The target is a DUF1330 domain-containing protein from a Poribacteria bacterium, and the sequence used may be one domain of it. Its site is a largely nonpolar patch of helix and strand with a few charged residues. The binder is a 125-residue nanobody. All structures and binding effects here are inferred by computation, not observed.

Target sequence: METRHMAAYVVVRLTITDPDGFGGYVAKGVPTVEASAGELVFRGQVVEELEGSSDHPMTAVLRFPDRASALEWYNSADYQEAVALRKAAADSVVLVYED

Starting binder: QVQLVESGGGSVQAGGSLRLSCAASGSILSIFAVGWFRQAPGKEREGVAALDMARDKTYYADSVKGRFTVSLDNAKNTVYLQMNSLKPEDTALYYCAAGPDIRGDWSDESNYKYWGQGTQVTVSA

Here is the predicted structure of the unmutated complex.
């Protein structure tokens, strides 16, 4: 039994504003997830707006064993180098949830 | 890394339809390009269609425009190739391919790092 019951989920919602530049973010940022304790839960786009509307059609959800490991990844030097590329190429909201 | 599995191939009479599926699994977070390629016996592999997810754009070879349609089901991580009005010339082994981005010519195989095993499509006269 783990000493913590709460996984952490990083929810990324984004709108690509510069597709050419976004490829640079993907090339640099995705390997950092693969090197982390995180795992992809899903990636998708909005297909139906049942109630309300969203300005960010793309969503990716990453699961980490705990909040500390999610923050370790987000604050890692390698990921932070990619953050500038993401911000230059996309409008995004990045949140951490605990279950 | 990324695993791609094609399905939906088979034999059909000319004028018929088939829908190919390409199910993706593994480290798919980096995938923003999916292409369909085909190789007939004795010929070079050629691009058929592609989906550019970053630009929300689709591409088609001239020989299939109006007959083939590519689409995406994000919930299933699956890309489809709907093939209508099939001709004997469409007979080939069809491959799904995936990569991080489409740069330059969408049909350039260098855009695609991951490849499936292929599914056979045979169209009888």
């Amino acid at each position: 039994m783990e000493t913590r019951h709460m996984a952490a989920y990083v929810v990324v919602r984004l709108t690509i504003t510069d597709p050419d530049g976004f490829g640079g973010y993907v090339a640099k940022g995705v390997p950092t997830v693969e090197a982390s304790a995180g795992e992809l839960v899903f990636r998708g786009q909005v297909v139906e707006e049942l109630e309300g509307s969203s300005d960010h059609p793309m969503t990716a959800v990453l699961r980490f064993p705990d909040r500390a490991s999610a923050l370790e990844w987000y604050n890692s030097a390698d990921y932070q180098e990619a953050v500038a590329l993401r911000k230059a190429a996309a409008d995004s909201v990045v949140l951490v949830y605990e279950d | 890394q990324v695993q791609l599995v094609e399905s939906g191939g088979g034999s059909v009479q000319a004028g018929g339809s088939l829908r190919l599926s390409c199910a993706a699994s593994g480290s798919i977070l980096s995938i923003f390009a999916v292409g369909w390629f085909r190789q007939a016996p004795g010929k070079e592999r050629e691009g058929v269609a592609a989906l550019d997810m970053a630009r929300d754009k689709t591409y088609y070879a001239d020989s299939v425009k109006g007959r083939f349609t590519v689409s995406l089901d994000n919930a299933k991580n699956t890309v489809y190739l709907q093939m209508n009005s099939l001709k004997p010339e469409d007979t080939a082994l069809y491959y799904c391919a995936a990569g991080p981005d489409i740069r330059g010519d969408w049909s350039d195989e260098s855009n695609y790092k991951y490849w499936g095993q292929g599914t056979q499509v045979t169209v009888s006269a």

Numbering runs sequentially along each chain, not by an antibody scheme. On the target, the helical side includes P19, D20, F22, G23, V26, A27, V30, V33 and E34, while strands supply I16, L40, R43, G44 and M58. The starting binder, the first lead, reaches them mainly through CDR1 (positions 27–32), with R55 in CDR2, framework N74 and R103 in CDR3. Every change is to the binder.

## Candidate 1

With L29I and F32A, the binder ends up binding far worse in the prediction. L29 lies against target V30, V33 and L40, and F32 against target F22, V26, R43 and M58. The variant cannot be placed reliably. Alanine removes a ring and isoleucine branches closer to the backbone, so either could spoil the nonpolar fit.

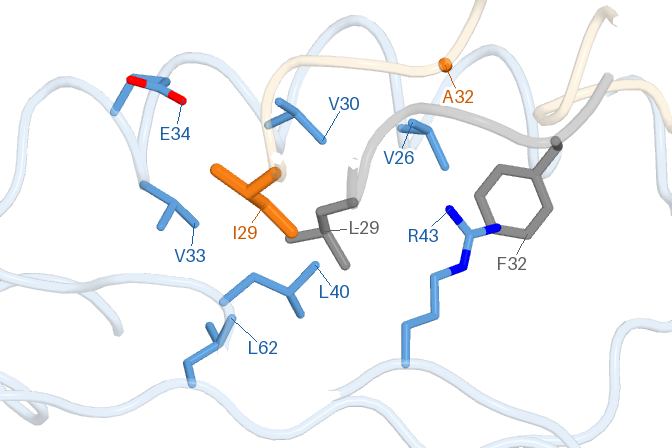
L29I and F32A near target V26, V30, V33, L40 and R43, with old side chains gray, new ones orange and target residues blue. These views use one predicted model apiece and draw its polar contacts as dashes; only those that persist from model to model count as bonds in the text.

## Candidate 2

When S30M and F32Q are modeled, the complex is greatly destabilized, with no dependable arrangement. Methionine needs more room than serine beside target V30, and glutamine brings a polar amide to the mostly greasy surface that F32 covers. Either may be responsible.

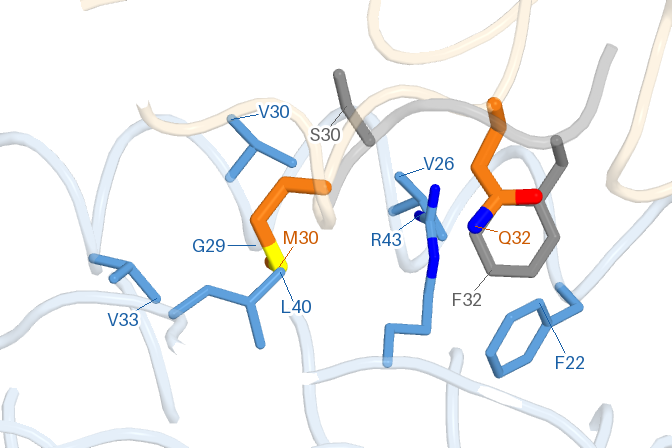
S30M and F32Q beside target F22, V26, V30 and R43.

## Candidate 3

Given S30F and A54S, the binder is predicted to bind far worse. Its position becomes uncertain. A54 only grazes target I16 and P19, and serine is a modest substitution, so a bulky ring crowding target V30 is the more natural suspect, though unproven.

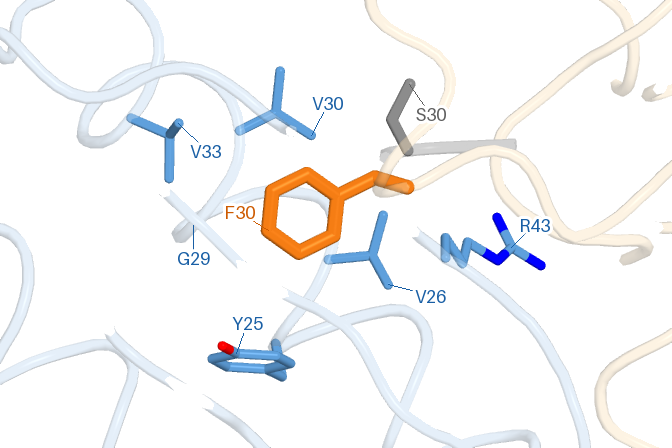
S30F with target Y25, V26, V30 and V33.

## Candidate 4

The predicted effect of L29F, S30A and R55Y is much weaker binding. No convincing complex forms in the model. Tyrosine cannot keep the salt bridge from R55 to target D20, phenylalanine may fit poorly in leucine's place, and alanine drops a hydroxyl near target V30. Their effects cannot be separated.

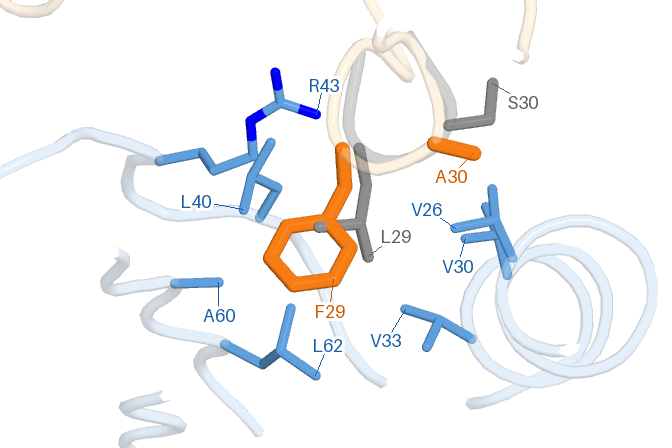
L29F and S30A, overlaid on the earlier pose, near target V30, V33 and L40.

## Candidate 5

If S27R, S30K and R55S are engineered in, the target is expected to find the binder a far looser partner. Arginine might seem suited to target E34, which S27 hydrogen-bonds, but no trustworthy placement emerges. Lysine brings charge beside nonpolar target V30, and S55 is too short and uncharged to replace arginine at target P19 and D20.

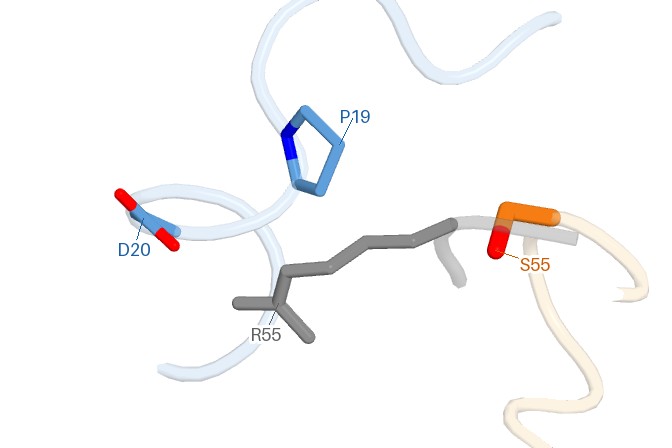
R55S, overlaid on the earlier pose, by target P19 and D20.

## Candidate 6

The predicted binding call for S27G, F32W and A54T is a gain. Tryptophan covers the same target residues as phenylalanine with a larger ring, and threonine settles against target I16, P19 and F22. This added packing plausibly outweighs the losses: G27 cannot hydrogen-bond to target E34 as serine does, L29 loses its backbone hydrogen bond to target R43, and S30 eases off target V30. All three changes enter the current lead.

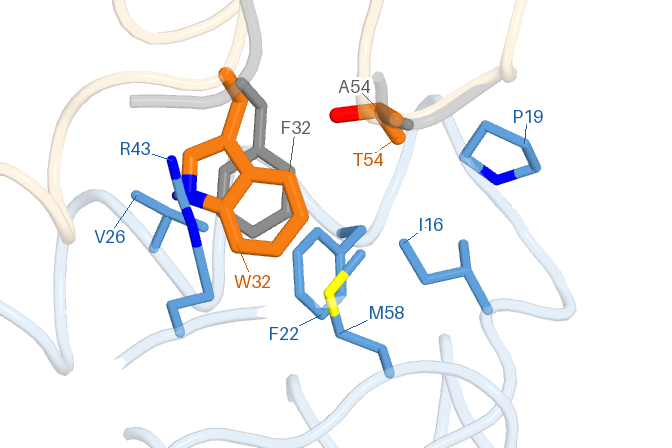
F32W and A54T among target I16, P19, F22, V26, R43 and M58.

## Candidate 7

As for T54A and D101G, the binder ends up with better predicted binding. Restoring alanine gives up threonine's packing, so that packing seems dispensable. D101 has no lasting contact, and glycine just brushes target G23. Neighboring P100 now rests on target G23 and V26, perhaps because the loop is freer. N74 trades contact with target G44 for a hydrogen bond to the target R43 backbone, while R103 loses its bond to the target D20 backbone. Both changes are kept.

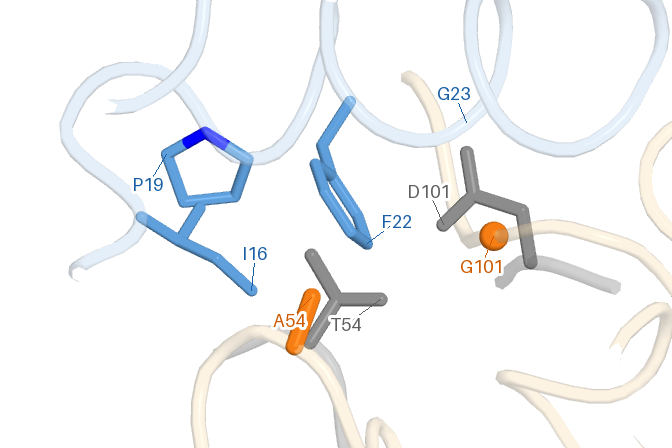
T54A and D101G near target I16, P19, F22 and G23.

## Candidate 8

Modeling W32S, M53W and P100H sharply destabilizes the complex and leaves its geometry unresolved. Serine removes the large ring from the target F22 patch, a plausible cause. However, M53, which only skims target R43, also gains bulk, and histidine is more polar than the proline lying along target G23, V26 and A27.

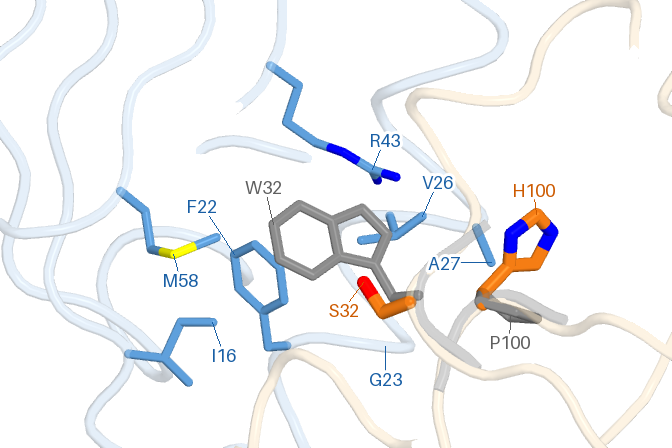
W32S and P100H, overlaid on the earlier pose, with target F22, G23, V26, A27 and M58.

## Candidate 9

If the binder is given L29Q, I31Q and D56L, it is expected to bind far worse. No reliable fit is found. Glutamine at 29 puts a polar group against target V30 and L40. I31 bonds to target R43 through its backbone, so any harm there may come from altered loop shape. D56 is peripheral, hardly reaching target Q45.

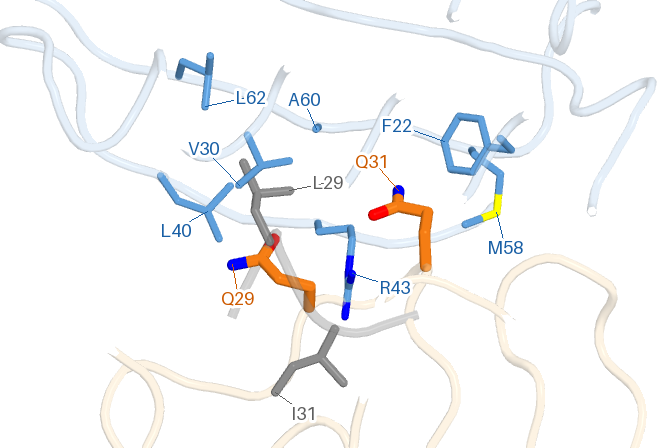
L29Q and I31Q, overlaid on the earlier pose, near target V30, L40, R43 and M58.

## Candidate 10

I28T and G101T are predicted to weaken binding greatly, leaving the binder without a settled position. The original residues make only glancing contact, I28 with target R43 and G101 with target G23, so contacts do not explain the result. Loop conformation may be involved.

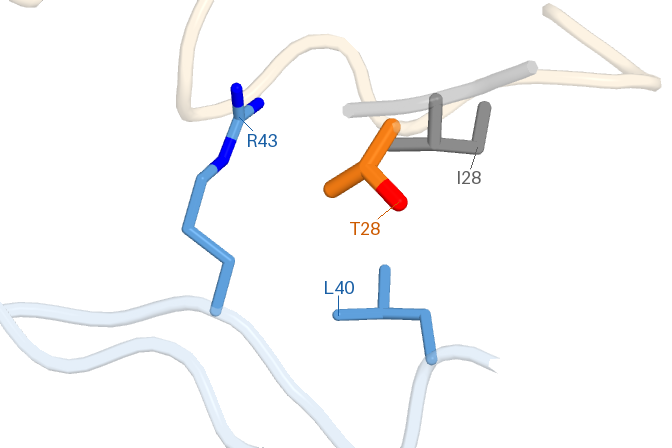
I28T, overlaid on the earlier pose, beside target L40 and R43.

## Candidate 11

With W32F, A54Q and P100E engineered in, the target is predicted to find a much looser partner. Phenylalanine keeps tryptophan's contacts, glutamine lies against target I16 and P19, and L29 and S30 regain their starting contacts. But E100 abandons target G23, V26 and A27, and N74 loses its hydrogen bond. A charge probably suits that nonpolar helix face poorly, though the smaller ring at 32 may also cost something.

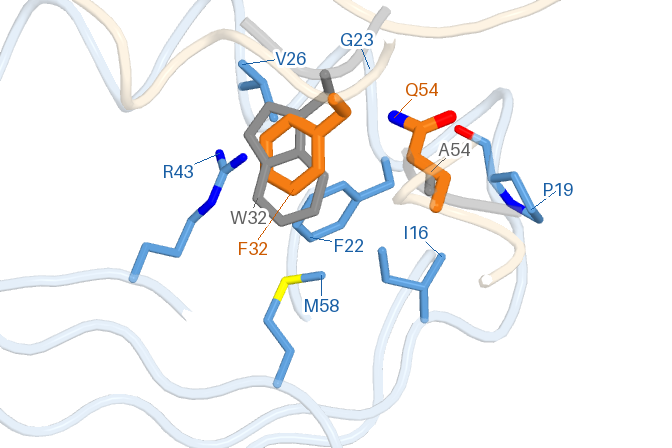
W32F and A54Q with target I16, P19, F22, V26, R43 and M58.

## Candidate 12

The computed call for L29D and R103S is a loss, and the binder shifts on the target. D29 leaves target V30, lying against target L40 and F42 and making a backbone hydrogen bond to target R43. S103 leaves target D20 and only grazes target A27. R55 trades its salt bridge for a bond to the target D20 backbone and loses target P19, and N74 loses its hydrogen bond. The new contacts, including A54 against target V26, apparently fail to compensate.

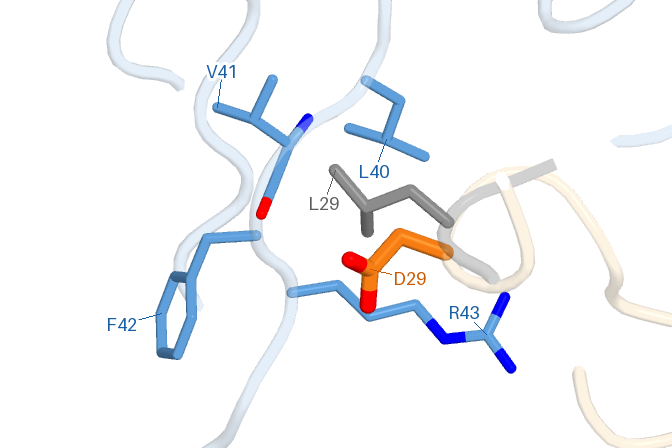
L29D near target L40, F42 and R43, with the old binder overlaid on the new pose.

## Candidate 13

With S30L, R55K and D56E, the binder ends up binding far worse in the model. Leucine presses against target V30 and P31, lysine preserves arginine's contacts, and E56 stays marginal. I28 and A54 gain contacts, but N74 loses its hydrogen bond and P100 leaves target G23. Bulk at 30 may displace the binder, although the contacts hardly account for so large a drop.

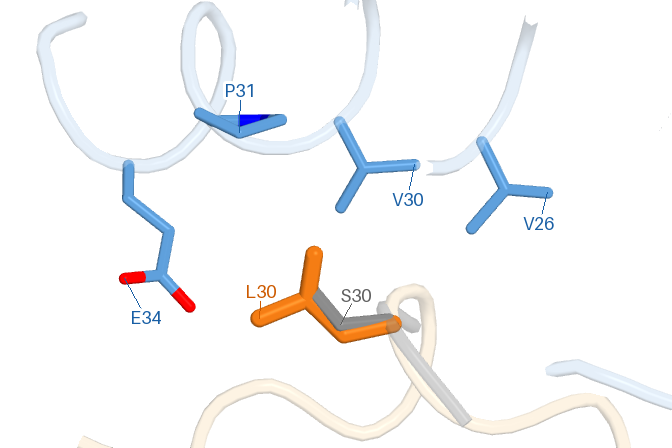
S30L beside target V26, V30, P31 and E34.

## Candidate 14

When L29R and W32S are modeled, the complex is strongly destabilized and has no well-defined structure. Arginine brings a positive charge to target V30 and L40, close to the like-charged target R43, while serine leaves the target F22 patch uncovered. Both plausibly hurt.

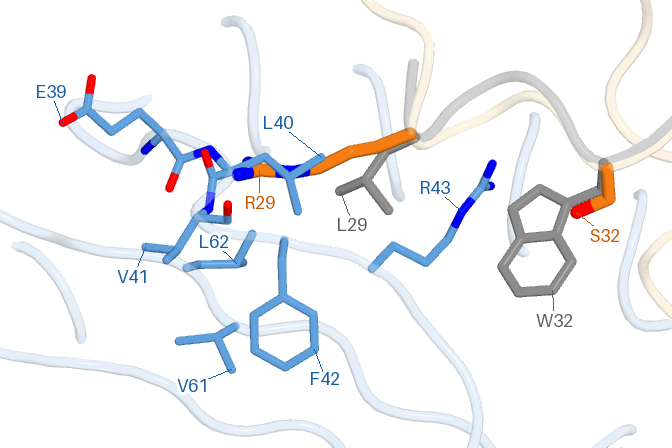
L29R and W32S, overlaid on the earlier pose, with target L40, F42, R43 and L62.

## Candidate 15

Given G27S, S30A and P100Y, the binder is predicted to bind better. S27 restores the hydrogen bond to target E34, and A30 stays small, lightly touching target V26 and V30. Tyrosine takes over proline's place along target G23, V26 and A27, where the small glycine and alanine could leave room for a flat ring. Credit belongs to the set, which joins the current lead.

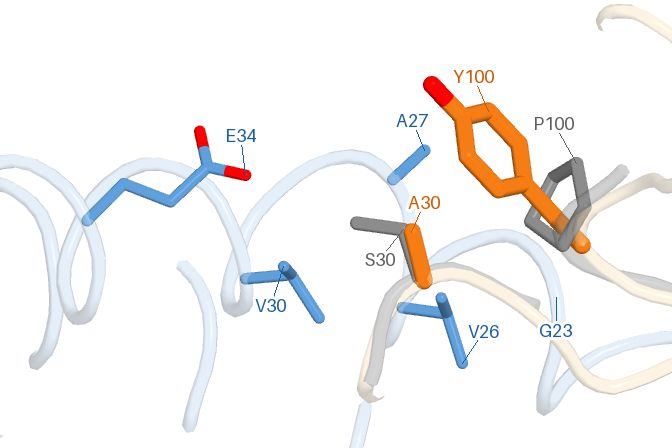
S30A and P100Y along target G23, V26, A27, V30 and E34.

## Candidate 16

The expected effect of S27D, L29E and I102F is much weaker binding, with no credible placement. Aspartate may repel target E34, and glutamate puts charge against target V30 and L40. I102 scarcely reaches target D20, so the role of its replacement is unclear.

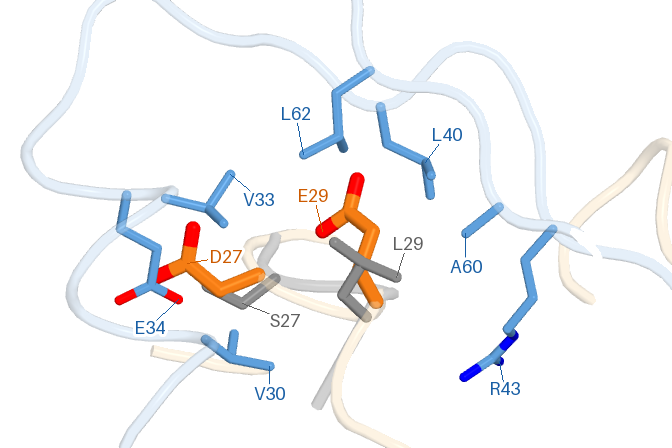
S27D and L29E, overlaid on the earlier pose, near target V30, E34, L40 and R43.

## The resulting design

Candidate 15 is the best design, with a confidently modeled interface and far better predicted binding than the start. Its net changes are S30A, F32W, P100Y and D101G.

Final binder: QVQLVESGGGSVQAGGSLRLSCAASGSILAIWAVGWFRQAPGKEREGVAALDMARDKTYYADSVKGRFTVSLDNAKNTVYLQMNSLKPEDTALYYCAAGYGIRGDWSDESNYKYWGQGTQVTVSA

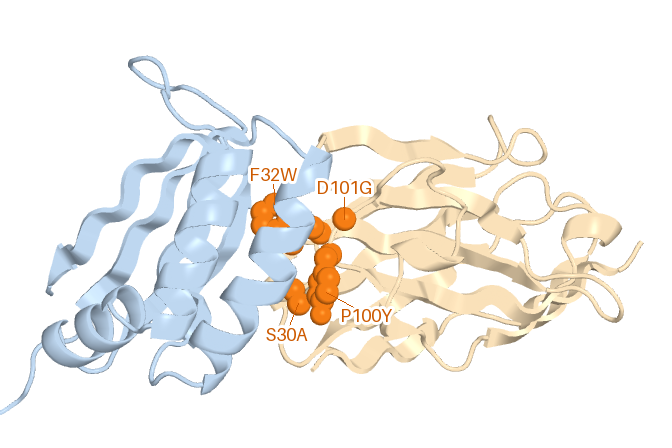
The final complex, with the target pale blue, the binder pale orange and side chains that differ from the start as orange spheres.

## What this target wants

Changes always come in groups, so preferences at single positions are inferences. The predictions favor a nonpolar center: a large aromatic, preferably W32, against target I16, F22, V26, R43 and M58; I28 against target L40; L29 against target V30 and L40; and Y100 along target G23, V26 and A27. They favor small residues at binder positions 30, 54 and 101.

Around that center, the favored polar contacts are S27 with target E34, the R55 salt bridge with target D20, and hydrogen bonds from the I31 backbone and N74 to target R43. R103 also rests against target D20.

The predictions argue against replacing L29, small or polar residues at 32, bulk at 30, and charge at 27 or 100. Every candidate that replaces R55 also fares poorly in the model, even with lysine, so arginine is the safer choice.